# Mutational analysis of a nanobody designed against an AlpA family protein

The target was an AlpA family phage regulatory protein from the Telluria group.

Target sequence: MTHFNQRHSPPYKKADNIPIALQVTTPAPQELPPKFQELIDAAQASPNRSLLKLPETAKRSAMGESTIWRDVSRMTFVPPIRISIRSVAWIEAEVDALLAAKALISRTGAKVNLADFVTALIAA

Starting nanobody, numbered sequentially along the chain: QVQLVESGGGSVQAGGSLRLSCAASGQPIEEYTTGWFRQAPGKEREGVAALWTPRGKTYYADSVKGRFTVSLDNAKNTVYLQMNSLKPEDTALYYCAAIRPVATISLDPELYDYWGQGTQVTVSA

Structure prediction before any mutation:
């Protein structure tokens, strides 16, 4: 009896230094106010996982492309996901949640660390 | 597009120290994940250390942990690898590499997009 569900063997593993490529850093638990947690929950539950390239992300956020990269480096903008070995894109729902969080901070004066918000947002 | 140039390689006796520099141009290096890689003759290129500025993310291969330190000088747009307590098995061509960040850090050289030319480190017994 043959197995029609056979998968390819795992690719060749690199030498003894592979393990760090397989590690995922888990963010610390969030202690965000309920309205901010609601923004995170809604983004993570969204059925629409549309992706944005850098120019569209910049336009949507009213930010320059270089400003987006600077703020990613500070965790005050969401980092992109890798969609291929050579390209990245932003999850639209995450960009929108960040923009909503920025608006909420601006309009209410909420004392929320934006980097903590972004860290929790991308944890799913 | 970021361009990277390594310097600071040389010959040193075992137990010695060297500091490698990775000078970046064209883009601010702080906006990238930066990795240090090395390749000894007849061996595959291997990850040594990586740095991503947000939340202080650094990673080191087990073989160098405690001896090597990666750091960033934003004013000079330069990443450093401080190598202490050098051993003959650290002899290799050392490369600096960079990639646009995602949420995780990797020492897999296949993921890095931008590479310097390399600088030779030779550690004699």
């Amino acid at each position: 009896m043959t197995h029609f569900n056979q998968r390819h063997s795992p690719p060749y593993k690199k030498a003894d230094n592979i393990p760090i490529a397989l590690q995922v850093t888990t963010p610390a638990p969030q202690e965000l106010p309920p309205k901010f947690q609601e923004l995170i929950d809604a983004a993570q539950a969204s059925p629409n996982r549309s992706l944005l390239k850098l120019p569209e992300t910049a336009k949507r956020s009213a930010m320059g492309e270089s400003t987006i990269w600077r703020d990613v480096s500070r965790m005050t903008f969401v980092p992109p996901i890798r969609i291929s070995i050579r390209s990245v894109a932003w999850i639209e729902a995450e960009v929108d949640a960040l923009l909503a969080a920025k608006a909420l901070i601006s309009r209410t004066g909420a004392k929320v660390n934006l980097a903590d918000f972004v860290t929790a947002l991308i944890a799913a | 597009q970021v361009q990277l140039v390594e310097s600071g390689g040389g010959s040193v006796q075992a137990g010695g120290s060297l500091r490698l520099s990775c000078a970046a141009s064209g883009q601010p290096i702080e906006e990238y994940t930066t990795g240090w890689f090395r390749q000894a003759p007849g061996k595959e290129r291997e990850g040594v250390a990586a740095l991503w500025t947000p939340r202080g993310k650094t990673y080191y291969a087990d073989s160098v942990k405690g001896r090597f330190t990666v750091s960033l000088d934003n004013a000079k747009n330069t990443v450093y690898l401080q190598m202490n307590s050098l051993k003959p098995e650290d002899t290799a061509l050392y490369y600096c590499a960079a990639i646009r960040p995602v949420a995780t850090i990797s020492l897999d050289p296949e993921l890095y997009d931008y590479w310097g030319q390399g600088t030779q480190v030779t550690v004699s017994a």

All structures and effects reported here came from computational prediction, not from measurement.

## 1. S106A and E110N

Against the starting design, the first reference, S106A with E110N was at a large disadvantage in predicted binding. In the binder's CDR3, position 106 had no stable target contact as serine or alanine, and position 110 only grazed target I85 and R86 before and after. The binder shifted, and its P54 lost contact with target M75, but the mutated sites themselves offered no explanation.

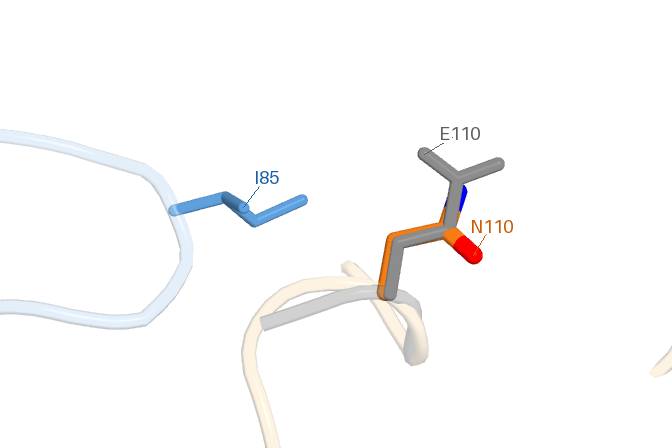
E110N near target I85, with the old binder laid onto the new pose (old side chain gray, new one orange, target residues blue). Here and below, any dashes link polar atoms that lie close in one sampled model; only those that persist from model to model count as bonds in the text.

## 2. R100S and V102I

Predicted binding under R100S and V102I was severely impaired. In the reference CDR3, R100 lay against target W69, and V102 against target P80, I81 and R82. The variant could not be placed reliably on the target. Serine may have been too short to cover the tryptophan ring, or isoleucine may have fitted the valine site poorly.

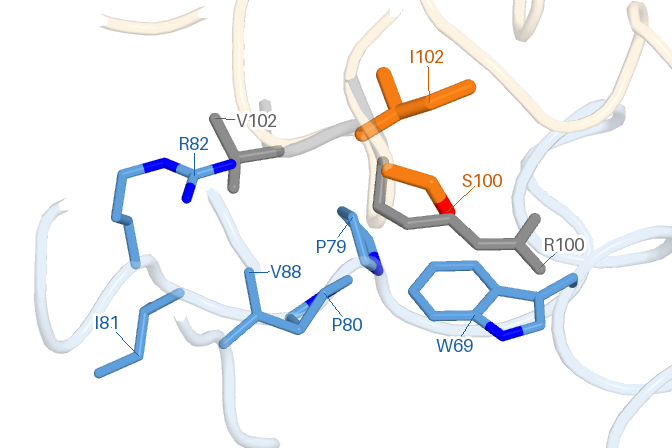
V102I and R100S laid onto the earlier pose, with target W69, P80, I81 and R82.

## 3. I99L and P101I

The predicted binding verdict on I99L with P101I, both in CDR3, was an improvement. Binder P101 had rested on target W69, whereas I101, in a shifted pose, packed against V72 and S73 of the target helix. Binder L111 also gained contact with target I85, while position 99 still only brushed target R82. The new nonpolar packing at 101 was a plausible cause, although neither mutation was tested alone. Both were carried forward in the new reference.

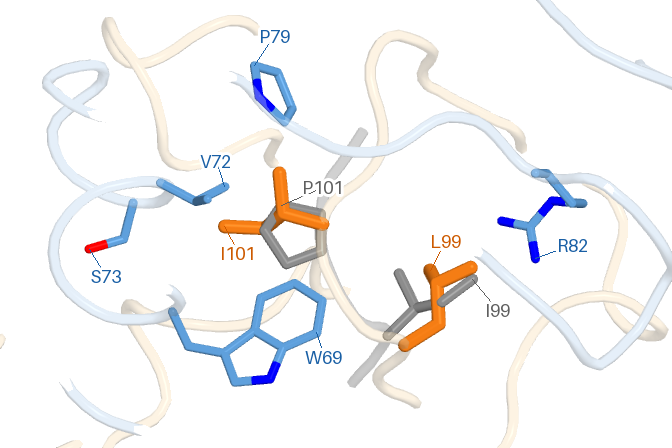
P101I and I99L with target W69, V72, S73, P79 and R82.

## 4. I101V and V102K

Introducing I101V and V102K into CDR3 produced a steep decline in predicted binding. Binder I101 had contacted target V72 and S73, and binder V102 had contacted target P80 and V88. No dependable pose emerged for the variant. Shortening one side chain may have loosened the helix contact, and a charged lysine probably suited the nonpolar proline and valine poorly.

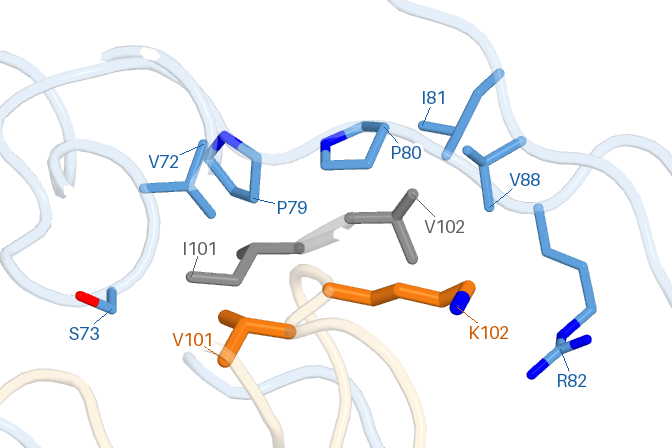
V102K and I101V with target V72, S73, P80 and V88.

## 5. E30D and A103Y

E30D with A103Y was flagged for a possible loss of predicted affinity. In CDR1, E30 had formed a salt bridge with target R74, but the shorter aspartate merely skimmed target S73. In CDR3, A103 had shared a backbone hydrogen bond with target P80, whereas tyrosine packed against target P79, P80, I81 and I122 in a shifted pose. The added packing apparently did not repay the lost polar interactions.

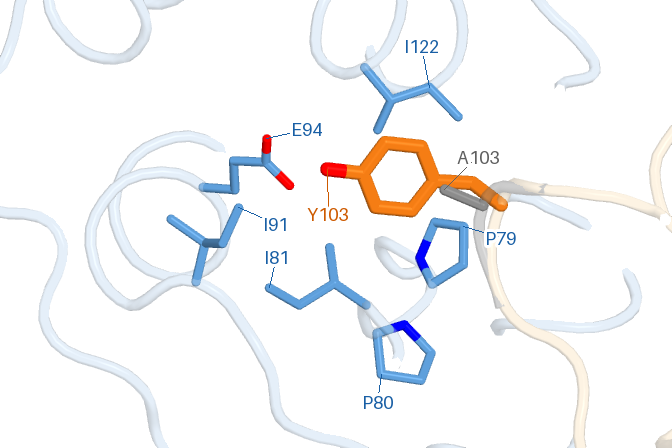
A103Y with target P79, P80, I81 and I122.

## 6. K57T and R100F

The K57T and R100F variant lost predicted affinity. In CDR2, K57 had packed against target V24, which the shorter threonine hardly reached. In CDR3, F100 retained the contact with target W69, but the pose moved and binder L111 came away from target I85. Thinner packing at these two nonpolar target residues may have contributed.

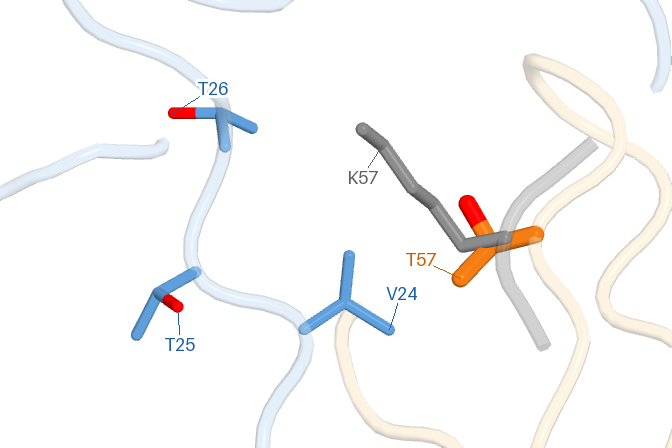
K57T with target V24, T25 and T26.

## 7. Y59K and E110I

Y59K with E110I roughly tied with the reference in predicted binding. CDR2 position 59 had no persistent target contact in either design. In CDR3, I110 kept the backbone hydrogen bond to target R86 and added packing against target I85. The pose shifted, however, separating binder K57 from target V24 and binder L111 from target I85. Gains and losses may have cancelled, and the reference was retained.

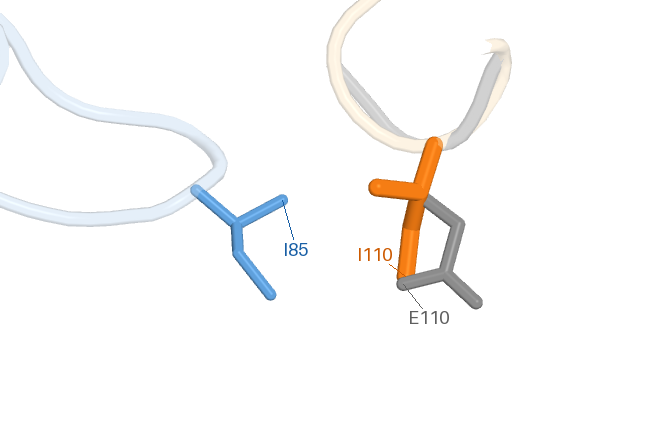
E110I near target I85, with the old binder laid onto the new pose.

## 8. R100L and A103G

Modelled binding under the CDR3 mutations R100L and A103G was impaired. Leucine still lay against target W69, and glycine kept the backbone hydrogen bond with target P80, so the contacts did not explain the loss. Arginine's flat, charged end may have suited the tryptophan better, or glycine may have made the loop too flexible.

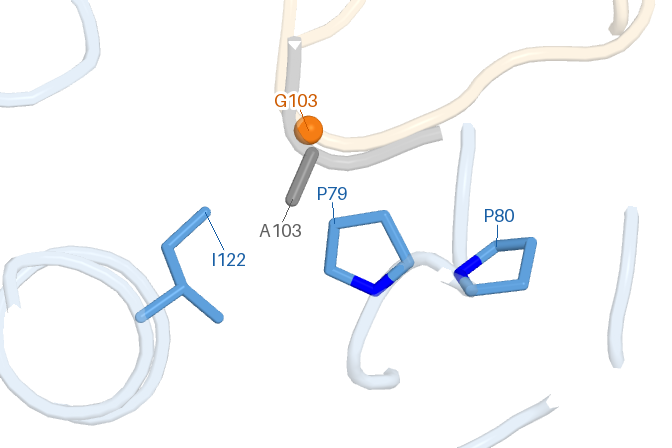
A103G with target P79, P80 and I122.

## 9. R100H and T104D

The verdict on R100H with T104D, both in CDR3, was weaker predicted binding. Histidine preserved the contact with target W69, and position 104 made no lasting target contact before or after. The pose shifted, but no specific lost interaction accounted for the result. As in the earlier variants at binder position 100, a preference for arginine was possible but unproven.

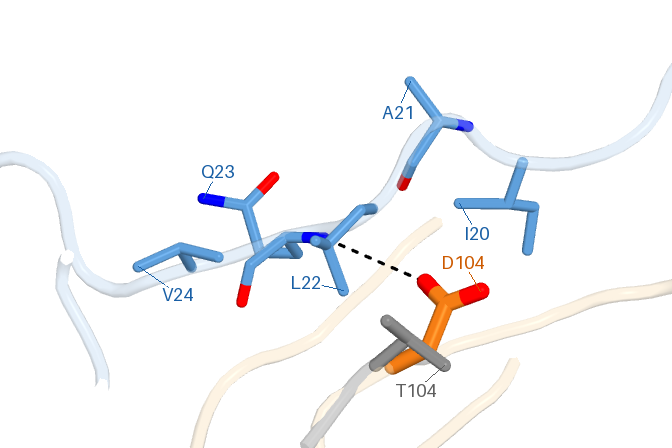
T104D with target I20, A21, L22, Q23 and V24.

## 10. P54V and L99T

Introducing P54V and L99T brought a large drop in computed binding. In CDR2, P54 had packed against target S73 and M75, whereas valine met target S73 and R74. The pose changed, and binder R55 lost its hydrogen bond and packing with target A115 and its salt bridge with target D116. CDR3 position 99 remained in marginal contact with target R82. Proline's rigid ring may have been holding CDR2 in a favorable shape.

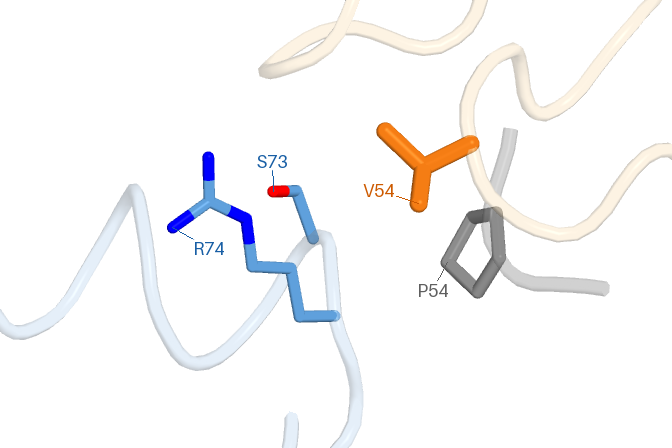
P54V near target S73 and R74, with the old binder laid onto the new pose.

## 11. Y59F and I101W

Y59F with I101W was flagged for a possible large loss of predicted affinity. In the reference, Y59 of CDR2 had no stable target partner, while I101 of CDR3 sat against target V72 and S73. The variant's placement was too uncertain to assign contacts. Tryptophan's bulk seemed a likelier cause than removal of the tyrosine hydroxyl.

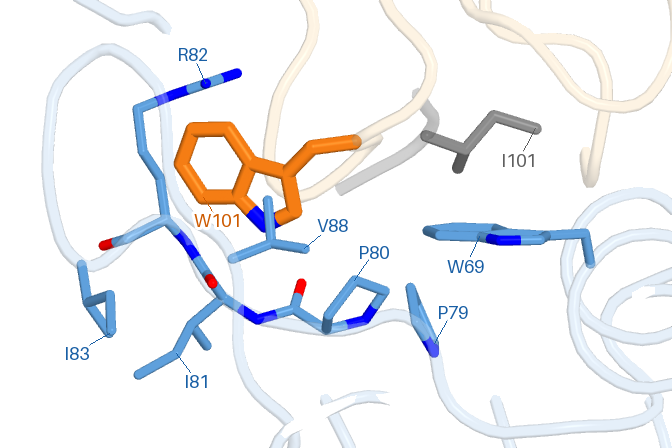
I101W laid onto the earlier pose, with target W69, P79, P80, R82 and V88.

## 12. T53Q and I101W

The T53Q and I101W variant lost predicted affinity by a wide margin. T53 of CDR2 had only grazed target S73, against which binder I101 had packed, and again no reliable complex was obtained. Two similar results with different accompanying mutations suggested that tryptophan did not fit at binder position 101.

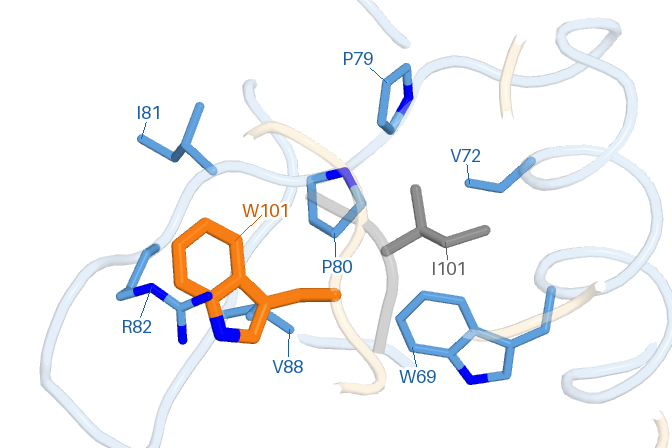
I101W laid onto the earlier pose, with target W69, V72, P80, R82 and V88.

## 13. P54N and P109G

Compared with P54N and P109G, the reference held a large advantage in predicted binding. In CDR2, asparagine formed hydrogen bonds with target S73 and packed against target S73 and R74, but gave up proline's contact with target M75. The pose shifted, and binder R55 again parted from target A115 and D116. CDR3 position 109 had no regular target contact either way. Removing the prolines may have relaxed the loops at a cost the new hydrogen bonds could not offset.

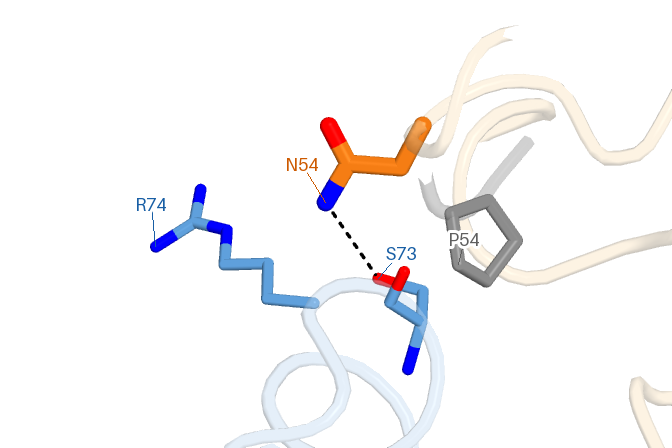
P54N near target S73 and R74, with the old binder laid onto the new pose.

## 14. R55F and D108S

Predicted binding under R55F and D108S was improved. In CDR2, R55 had packed against target M75 and A115, hydrogen-bonded to target T119 and the A115 backbone, and formed a salt bridge with target D116. Phenylalanine kept only the M75 contact, and the salt bridge from binder E30 to target R74 also disappeared. CDR3 position 108 had no stable target contact in either form.

Aromatic rings pack well against methionine, and exposed salt bridges often contribute little, which may explain the gain, although an indirect effect of D108S could not be excluded. The result also suggested that lost R55 contacts did not by themselves explain variants 10 and 13. Both mutations were carried forward in the new reference.

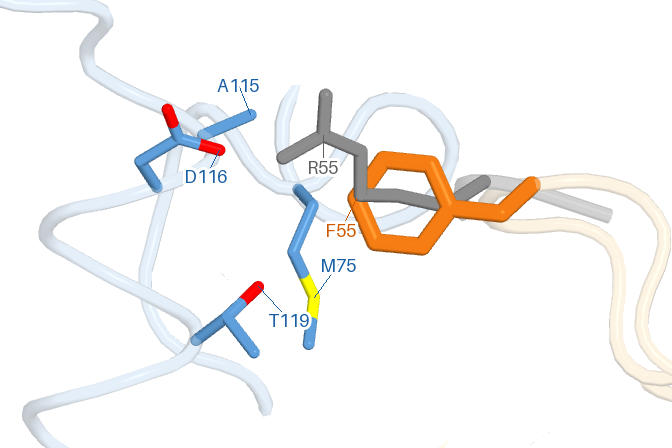
R55F with target M75, A115, D116 and T119.

## 15. F55V and V102Y

For F55V with V102Y, the verdict was much weaker predicted binding. In CDR2, valine only brushed target V24 and M75, losing the packing that phenylalanine had supplied. In CDR3, tyrosine extended the contact at 102 from target P80 to R82 and V88 as well, and binder A103 regained its backbone hydrogen bond with target P80. Poorer coverage of the methionine may have outweighed these additions, or tyrosine may have strained the loop.

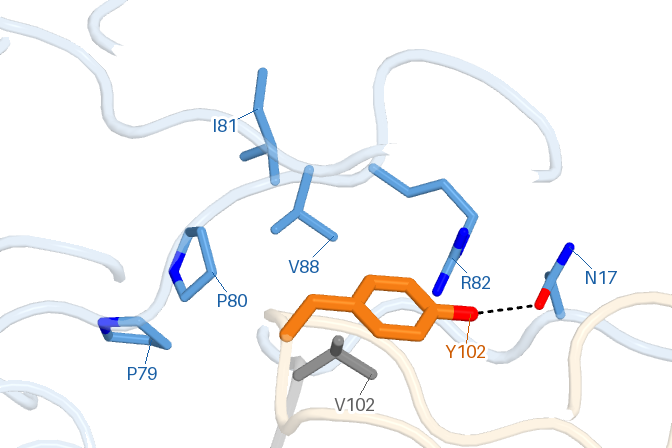
V102Y with target P80, I81, R82 and V88.

## 16. R100S and I105F

Introducing R100S and I105F into CDR3 led to a sharp fall in modelled binding. Binder R100 had rested on target W69, and binder I105 had lightly touched target I20 and Q23. The variant had no trustworthy pose, echoing the earlier R100S pairing. This pointed to the short serine, without ruling out the larger phenylalanine.

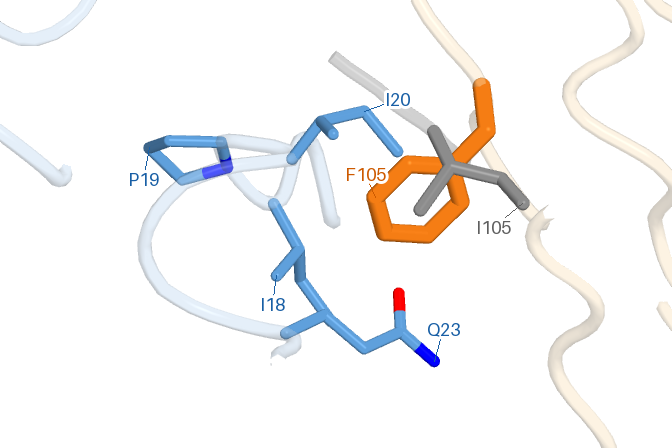
I105F laid onto the earlier pose, with target I18, P19, I20 and Q23.

## 17. K57R and R100F

K57R with R100F was flagged for a possible severe loss of predicted affinity. K57 of CDR2 had only skimmed target V24 and T25, while R100 of CDR3 had packed against target W69. The variant could not be positioned with confidence. Because F100 had kept the tryptophan contact in variant 6, the contacts left the size of this loss unexplained.

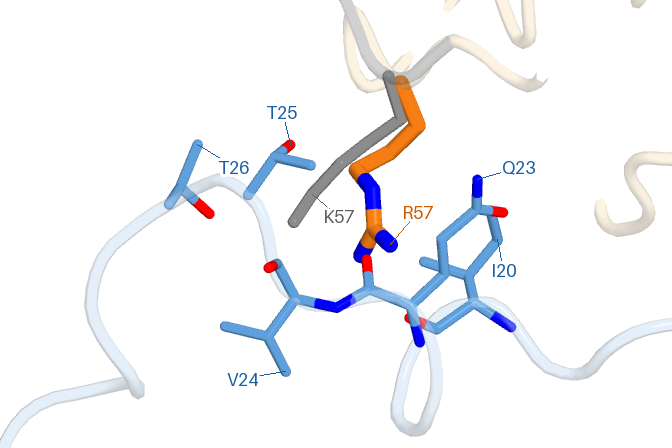
K57R laid onto the earlier pose, with target Q23, V24, T25 and T26.

## Final design and target preferences

The best design was variant 14, which carried R55F, I99L, P101I and D108S. It was predicted to bind better than the starting nanobody, and its interface was modelled with confidence.

Final sequence: QVQLVESGGGSVQAGGSLRLSCAASGQPIEEYTTGWFRQAPGKEREGVAALWTPFGKTYYADSVKGRFTVSLDNAKNTVYLQMNSLKPEDTALYYCAALRIVATISLSPELYDYWGQGTQVTVSA

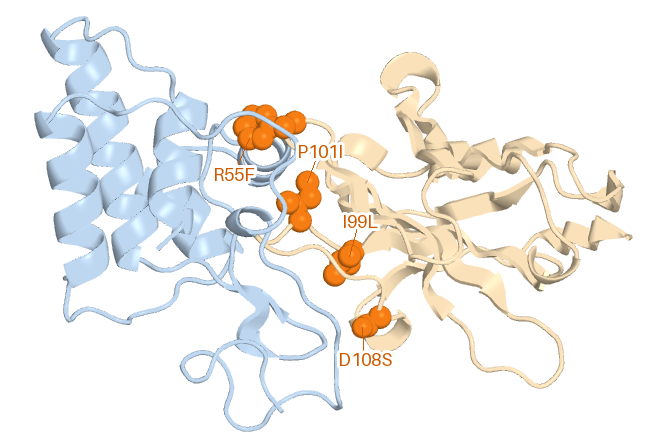
The whole final complex, with the target pale blue, the binder pale orange and side chains that differ from the start as orange spheres.

The predictions favored close packing along the target from W69 to M75. Binder E31 and R100 met target W69, binder I101 met target V72 and S73, and binder W52, P54 and F55 gathered around target M75. CDR3 extended the interface, pairing binder V102, E110 and L111 with target P80, I85 and R82, respectively, while binder D113 formed a salt bridge with target R86.

Because mutations came in pairs, preferences at single binder positions remained inferences. The predictions favored a rigid proline at 54, an aromatic ring at 55, arginine at 100, a medium-sized aliphatic residue such as isoleucine at 101, and a compact valine at 102. They disfavored replacing P54 or R100, tryptophan at 101, larger or charged residues at 102, and glycine or tyrosine in place of A103. Extra contacts alone did not ensure better predicted binding, which appeared to depend more on well-sized nonpolar side chains and preserved loop shape.